# Minibinder mutants against a Mucilaginibacter TonB-dependent receptor plug domain-containing protein

The target is a TonB-dependent receptor plug domain-containing protein from Mucilaginibacter.

Target sequence: MRLVYIFSLVFAFGVVKAQDNHMVITTSNQNTPKPLYVIDDVVTKDVSALSGVNPNDIESIEILKDANSTAVYGNDGVNGVIVVKTQKYVKRKTLNKLAEFSAKLQRYLKHKSDTASFRYLINGRQPADSARQTPGTVFSLPKSAIKSVEFKKPKTGEKAIVKITTKP

Starting binder: MLVLKTKDGKEFVFGKIEVSDDGIIFTEPRLYKEKDIEEVKKHYEILKKRKDEHPVYRSLYEALKDFLEKQ

Computed backbone of the complex, before any changes:
């Protein structure tokens, strides 16, 4: 759609129909082959799926270009892959990963809403991007690198604390 | 930079770009303000260098070029 405003990627939410120019930056040119979209692990070729995502809720957009795209996604990835991760998705995936190492954290998550706030320490230090709701450093940490997780329940007015110890 | 525009005209900028051989990652979205123009220029320069690597990168480069020319 040439009416895609040059700089819009995602707008339109709720029950509003997907009539919008969602890919203003990457797909406004009809001659460009259509990439594969992966939104919170949901694979689709339908760009209108982006219309349900508020830009404020996006944690990251990753644009993959090489053979690794096709190694993971097969022929569907030959025109590139656009990976969108929302903040809620990144938080959920991170906490579920860490809860595998702490029964206390696992129990805490069963009784708390998605609005709970956490502070993360890796080997006693805050990640450089610790101001984010879920630091990318913690999200990207593979399970195989984790030795242990210690969880401290929040005191009134304080964030819960998740301490991660990595393997040597 | 990837600039996101909502239907009601609000613009969002990504405050961080990470580059690898496999792709380009945009993070830290925030509502655009005039002070963010230098961050947009940084994203433009990265995409300018890589625009020939993939049609999607070229499309992003052209969009940022047009955005900066309007400022």
């Amino acid at each position: 759609m040439r009416l895609v405003y040059i700089f819009s990627l995602v707008f339109a939410f709720g029950v509003v129909k997907a009539q919008d120019n969602h890919m203003v930056i990457t797909t406004s040119n009809q001659n460009t082959p259509k990439p594969l979209y992966v939104i919170d692990d949901v694979v689709t070729k339908d760009v209108s799926a982006l219309s349900g995502v508020n830009p404020n809720d996006i944690e990251s957009i990753e644009i993959l270009k090489d053979a690794n795209s096709t190694a993971v996604y097969g022929n569907d990835g030959v025109n590139g892959v656009i990976v969108v991760k929302t903040q809620k998705y990144v938080k959920r995936k991170t906490l579920n990963k860490l809860a595998e190492f702490s029964a206390k954290l696992q129990r805490y998550l069963k009784h708390k809403s998605d609005t709970a706030s956490f502070r993360y320490l890796i080997n006693g230090r805050q990640p450089a991007d610790s101001a984010r709701q879920t630091p990318g450093t913690v999200f990207s940490l593979p399970k195989s690198a984790i030795k242990s997780v210690e969880f401290k329940k929040p005191k009134t007015g304080e964030k819960a604390i998740v301490k991660i110890t990595t393997k040597p | 930079m990837l600039v996101l525009k909502t239907k009601d005209g609000k613009e969002f900028v990504f405050g961080k770009i990470e580059v690898s051989d496999d792709g380009i990652i945009f993070t830290e979205p925030r509502l655009y303000k005039e002070k963010d123009i230098e961050e947009v220029k940084k994203h433009y320069e990265i995409l300018k260098k890589r625009k020939d690597e993939h049609p999607v990168y070229r499309s992003l480069y052209e969009a940022l070029k047009d955005f900066l020319e309007k400022q």

Every structure and effect on binding reported here comes from computation, not from experiment.

## 1. T6D, G15P, E28N

With T6D, G15P and E28N present, the binder's predicted hold on the target stays about the same. Binder Asp6 rests on target Pro55 as threonine did, and position 15 remains out of steady contact. Binder Asn28 hydrogen-bonds to target Arg132, but the pose shifts and binder Tyr57 loses its hydrogen bond to the backbone of target Ile63. The starting design remains the reference.

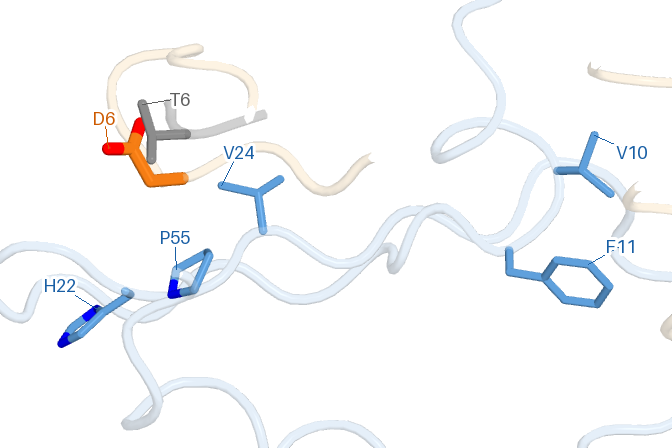
T6D near target His22 and Pro55, with the old side chain gray, the new one orange and target residues blue. Only one of the repeated predictions is pictured each time, with dashes for its possible hydrogen bonds; only those that persist from model to model count as bonds in the text.

## 2. F12N, E28L

Consider F12N and E28L. Together they are predicted to hurt binding, and the mutant has no reliable pose. In the reference, binder Phe12 lies against target Pro55 and Asn56. A small polar asparagine probably cannot replace that ring, although E28L may also contribute.

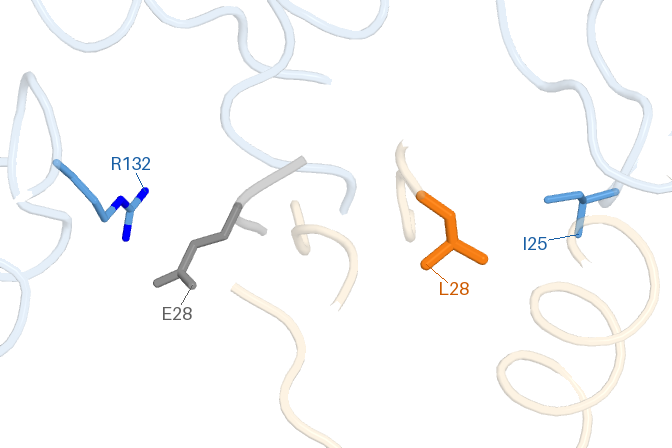
E28L overlaid on the reference pose, with target Ile25 and Arg132.

## 3. K5A

The K5A mutant is expected to be less able to bind, and its placement on the target is uncertain. Binder Lys5, in the first strand, only grazes target Tyr5 and Phe7, so its contacts do not explain the loss.

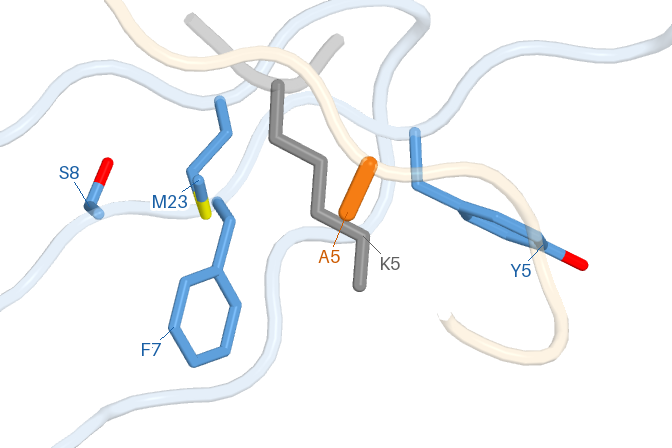
K5A with target Tyr5, Phe7, Ser8 and Met23.

## 4. P29Q, A63T

P29Q with A63T merits attention because the pair impairs predicted binding, leaving no dependable pose. In the reference, binder Pro29 rests on target Ile58 and binder Ala63 on target Ile6. Both mutations put larger, polar groups at nonpolar contacts, and either could be responsible.

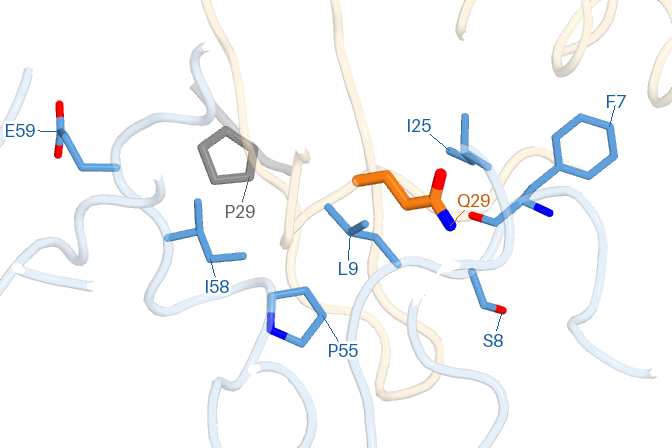
P29Q overlaid on the reference pose, near target Pro55, Ile58 and Glu59.

## 5. G23T

Provided G23T is present, the binder's hold is predicted to tighten greatly. Binder Gly23 opens the third strand, which pairs with a target strand, yet makes little contact itself. Threonine packs against target Leu64 and hydrogen-bonds to target Asn68. Its methyl and hydroxyl groups suit this mixed site, and its branched shape may steady the strand.

Binder Asp22 also gains a salt bridge to target Lys65, and binder His54 a hydrogen bond to the backbone of target Val78. Binder Pro29 loses its packing on target Ile58, and binder Tyr57 its hydrogen bond to target Ile63. This mutant becomes the reference.

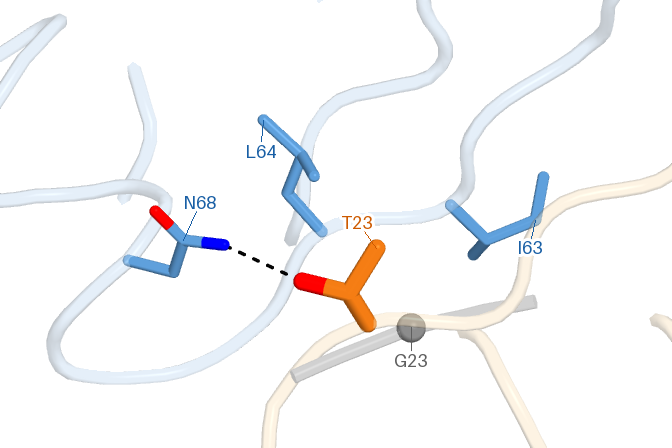
G23T with target Ile63, Leu64 and Asn68.

## 6. F12T, E28R, A63R

Next come F12T, E28R and A63R. They are predicted to hurt binding severely, and no trustworthy pose emerges. The binder loses the Phe12 ring, gains a positive charge near target Arg132, and exchanges Ala63, now against target Thr26, for a much longer residue. These possible causes cannot be separated.

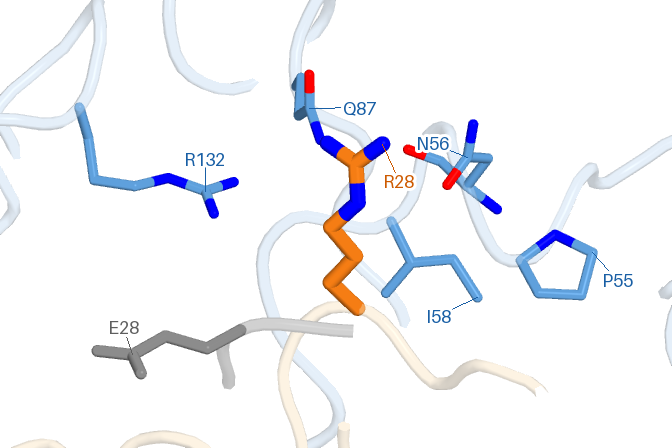
E28R overlaid on the reference pose, near target Asn56, Ile58 and Arg132.

## 7. E53H

The E53H mutant is expected to be far less able to bind, with no well-defined pose. Binder Glu53, in the first helix, packs against target Lys65 and forms a salt bridge with it. Histidine is mostly uncharged, so the loss of this charge pair is a likely cause.

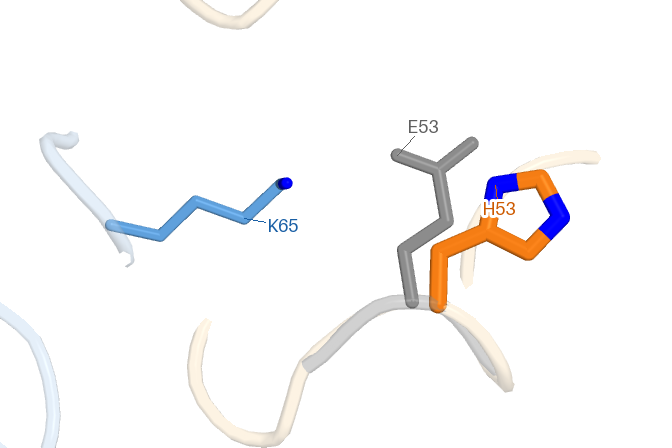
E53H overlaid on the reference pose, with target Lys65.

## 8. L2V, T6D

L2V with T6D is of interest because the pair improves predicted binding. The shorter Val2 gives up the binder's contact from that position to target Ile61, while Asp6 stays on target Pro55. Binder Lys7 also leaves target His22. These contacts do not account for the gain, and neither mutation is tested alone. Both are carried into the new reference.

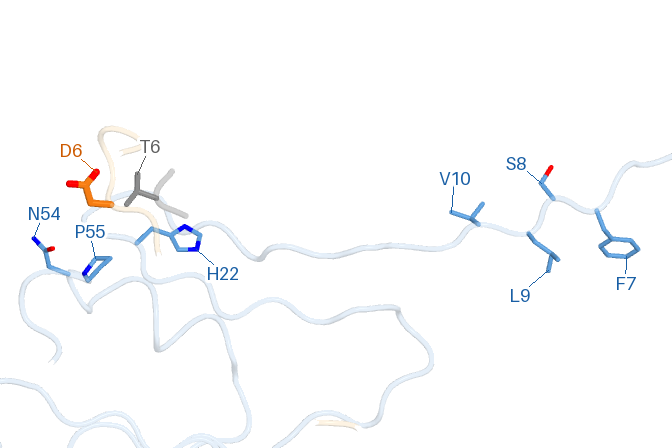
T6D near target His22, Asn54 and Pro55.

## 9. L4F, E62M, A63K

With L4F, E62M and A63K present, the modelled hold loosens sharply. Binder Leu4 touches both target Pro55 and Ile61, whereas phenylalanine keeps only Pro55. In the binder's second helix, Met62 has no steady contact and Lys63 leaves target Thr26. The pose shifts, drawing binder His54 away from target Val78 and Asn79, and binder Val56 from target Ile82. Added bulk may disturb the fit.

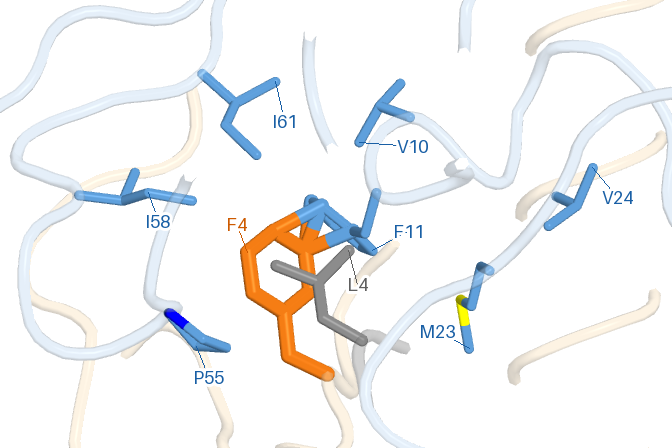
L4F near target Pro55, Ile58 and Ile61.

## 10. F14Y, P29N, D66F

Consider F14Y, P29N and D66F. They are predicted to hurt binding badly, and the pose is unresolved. Binder Phe14 sits against target Ile58 and Ile61, a nonpolar surface that may accommodate a hydroxyl poorly. Binder Pro29 and Asp66 have little or no target contact, but their replacement could affect the fold.

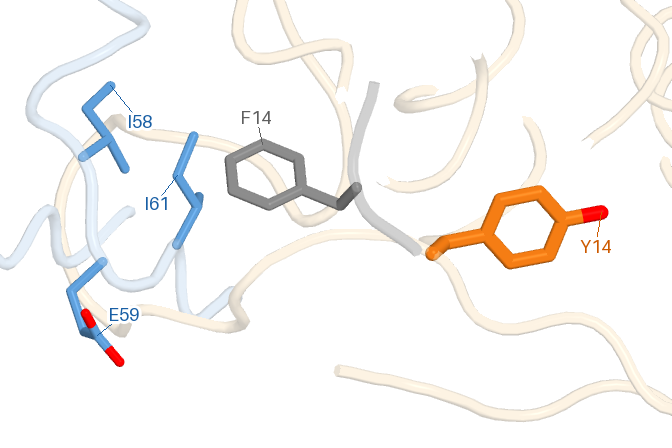
F14Y overlaid on the reference pose, with target Ile58, Glu59 and Ile61.

## 11. V2I, E11I, P29V

The mutant carrying V2I, E11I and P29V is expected to be better able to bind. Binder positions 2 and 11 have no steady target contact before or after, and Val29, like the proline, only skims the surface around target Pro55 and Ile58. Branched side chains favor strands, so Ile11 and Val29 may stabilize the binder's sheet, though no single mutation can be credited. All three enter the reference.

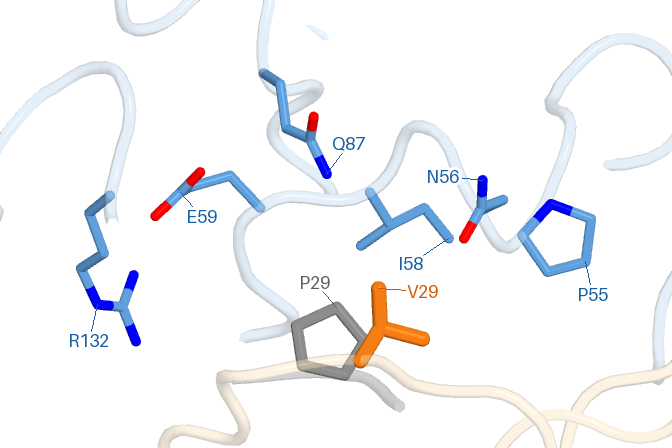
P29V near target Pro55, Asn56, Ile58 and Gln87.

## 12. E28N, L31P, Y57I

E28N, L31P and Y57I merit attention because together they strongly impair predicted binding. Binder Tyr57 spans target Ile63 and Lys65, but isoleucine reaches only Lys65. Binder Asn28 merely brushes target Glu59, and Pro31, which has no steady target contact, may distort the binder's fourth strand. The pose shifts, and binder Asp22 stops packing against target Lys65.

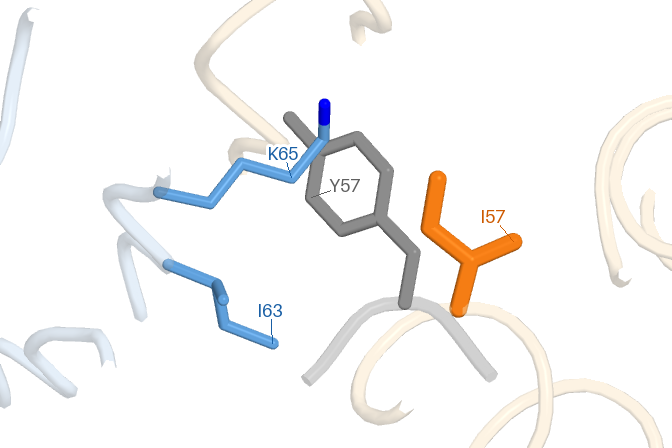
Y57I with target Ile63 and Lys65.

## 13. F12R, Y57F

When F12R and Y57F are present, the predicted hold loosens greatly and no reliable pose remains. Arginine replaces the binder's ring at target Pro55 and Asn56 with a flexible, charged chain. Y57F removes only a hydroxyl, so F12R is the likelier, though unproven, cause.

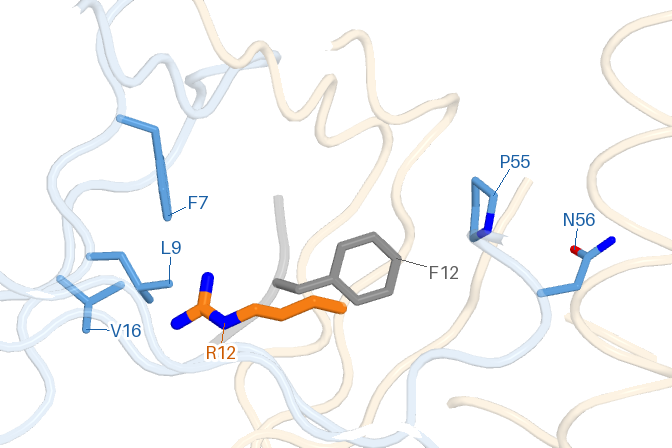
F12R near target Pro55 and Asn56.

## 14. E28N

Now take E28N alone. It is predicted to hurt binding severely. Binder Glu28 lies in a loop, in slight contact with target Glu59 and Arg132. Asparagine hydrogen-bonds to Arg132, yet the pose shifts and binder Asp22 loses its packing on target Lys65. The same mutation is tolerated in mutant 1, so its cost appears to depend on the surrounding sequence.

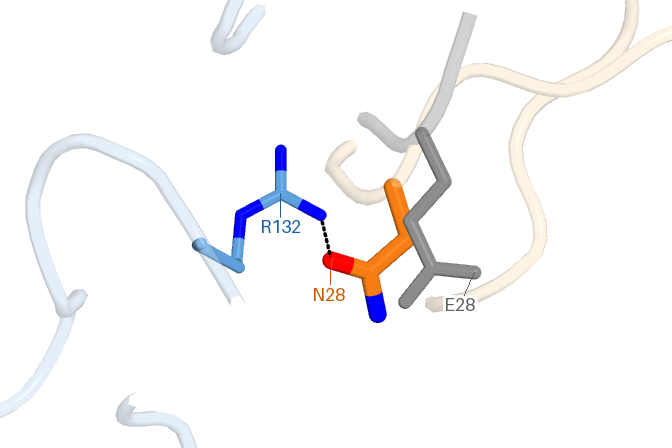
E28N with target Arg132.

## 15. F26W, E28F, Q71M

The mutant with F26W, E28F and Q71M is expected to be much less able to bind, and it cannot be placed with confidence. Binder Phe26 pairs its backbone with target Ile61 and lays its ring on target Ile63. Tryptophan may be too large here, although replacing binder Glu28 could be enough by itself. Binder Gln71 has no steady target contact.

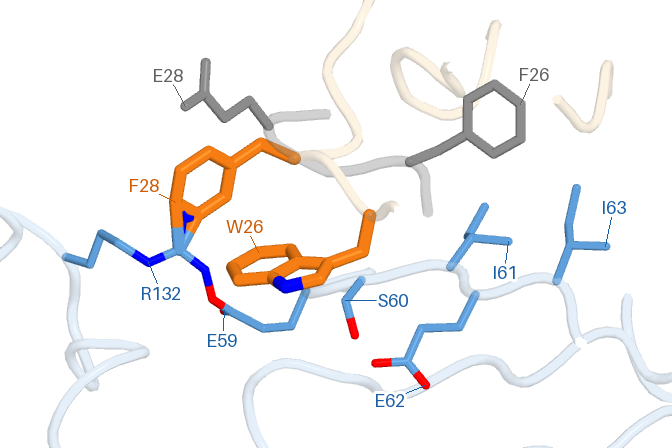
F26W and E28F with target Glu59 through Ile63 and Arg132.

## 16. I24Q

I24Q is of interest because it greatly impairs predicted binding. Binder Gln24 keeps the backbone hydrogen bond to target Ile63, but the pose shifts: binder Lys7 leaves target Asn21, and binder His54 gains a hydrogen bond to target Asp66. The branched, nonpolar isoleucine probably helps hold the pairing strand in position.

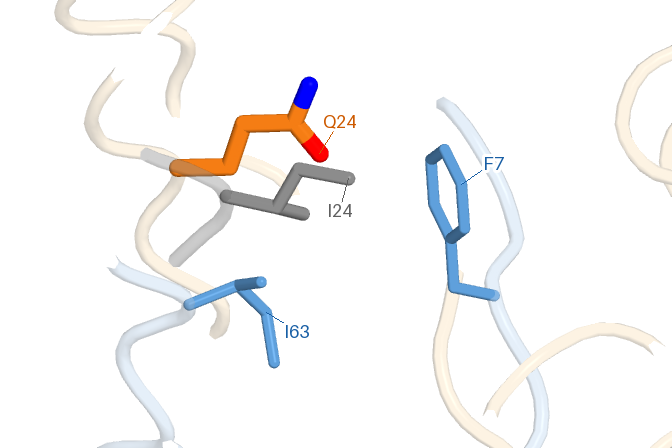
I24Q with target Phe7 and Ile63.

## 17. D6W, R50Y, K70R

With D6W, R50Y and K70R present, the binder's hold is predicted to loosen sharply. Binder Trp6 adds contacts with target His22, Val53 and Asn54, Tyr50 removes a positive charge near target Lys65, and Arg70 stays clear of the target. Binder Tyr57 regains its hydrogen bond to target Ile63. However, binder Asp22 loses its salt bridge to target Lys65, and binder Thr23 its hydrogen bond to target Asn68. These losses may outweigh the additions.

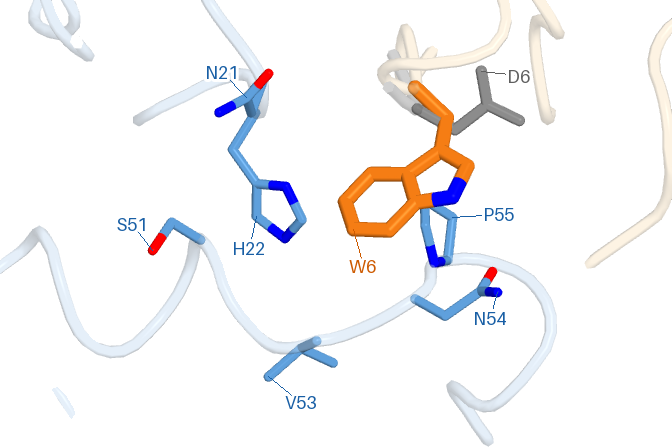
D6W near target His22, Val53, Asn54 and Pro55.

## 18. F14R

Consider F14R. It is predicted to hurt binding badly, leaving the pose undetermined. It places a charge where the binder's ring meets target Ile58 and Ile61. As a lone mutation, it supports the inference that this site needs a nonpolar side chain.

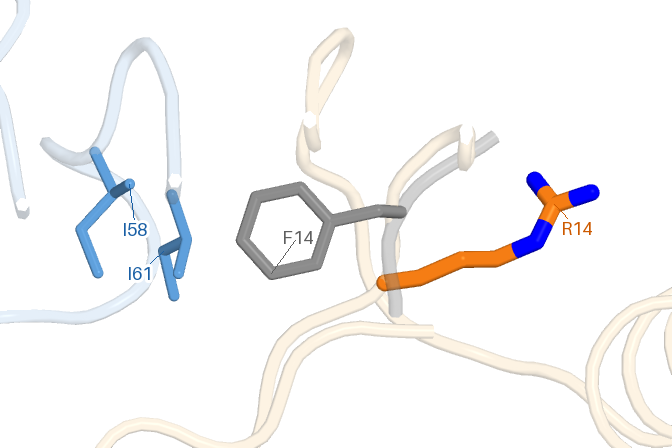
F14R overlaid on the reference pose, with target Ile58 and Ile61.

## 19. F12Y, P55F, V56E

The mutant with F12Y, P55F and V56E is expected to be far less able to bind, and it has no dependable pose. Binder Val56 rests on target Ile63 and Ile82, where a carboxylate would be poorly suited. Altering binder Phe12, or binder Pro55 near target Thr32 and Pro33, may add to the loss.

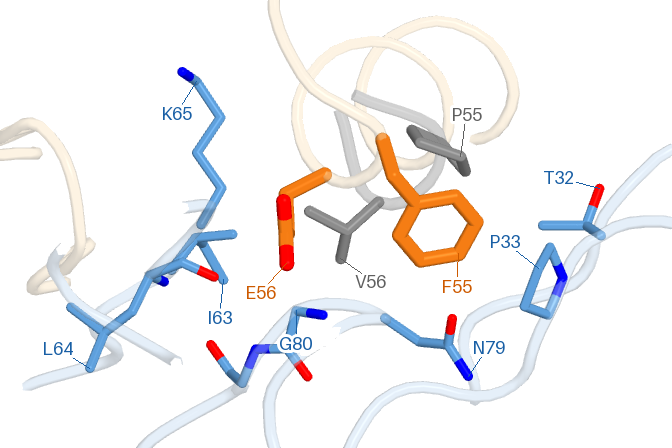
V56E and P55F overlaid on the reference pose, near target Thr32, Pro33, Ile63 and Lys65.

## The final design and what the target favors

The best design overall is mutant 11, which differs from the start by L2I, T6D, E11I, G23T and P29V. Its predicted binding is far better, and its interface is modelled with confidence.

Final binder: MIVLKDKDGKIFVFGKIEVSDDTIIFTEVRLYKEKDIEEVKKHYEILKKRKDEHPVYRSLYEALKDFLEKQ

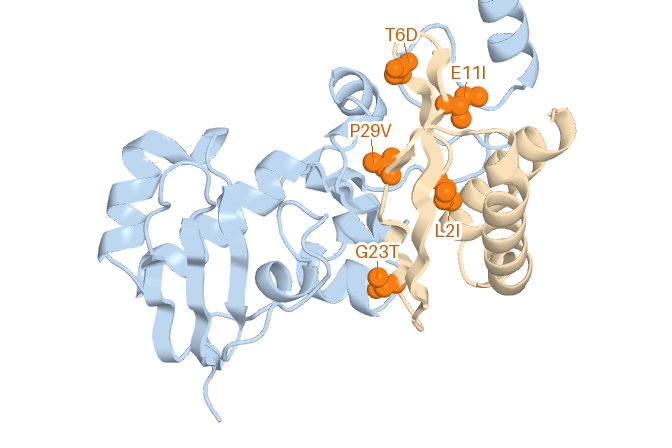
The final complex, with the target pale blue, the binder pale orange and the changed side chains as orange spheres.

The predictions favor a binder whose residues 22 to 26 pair backbone to backbone with target Ile61, Ile63 and Lys65. Within this stretch, position 23 does well with threonine, which meets both target Leu64 and Asn68, and position 24 with nonpolar isoleucine. Acidic binder residues at 22 and 53 complement target Lys65.

Nonpolar packing flanks the paired strands. Binder Leu4 and Phe12 cover target Pro55, Phe14 covers target Ile58 and Ile61, and Phe26, Val56, Tyr57 and Leu60 surround target Ile63. The predictions disfavor polar or bulkier replacements in these patches, although only F14R is tested alone. They also favor keeping binder Lys5 and Glu28 despite their slight contacts, and they disfavor gaining peripheral contacts at the expense of those around target Lys65 and Asn68.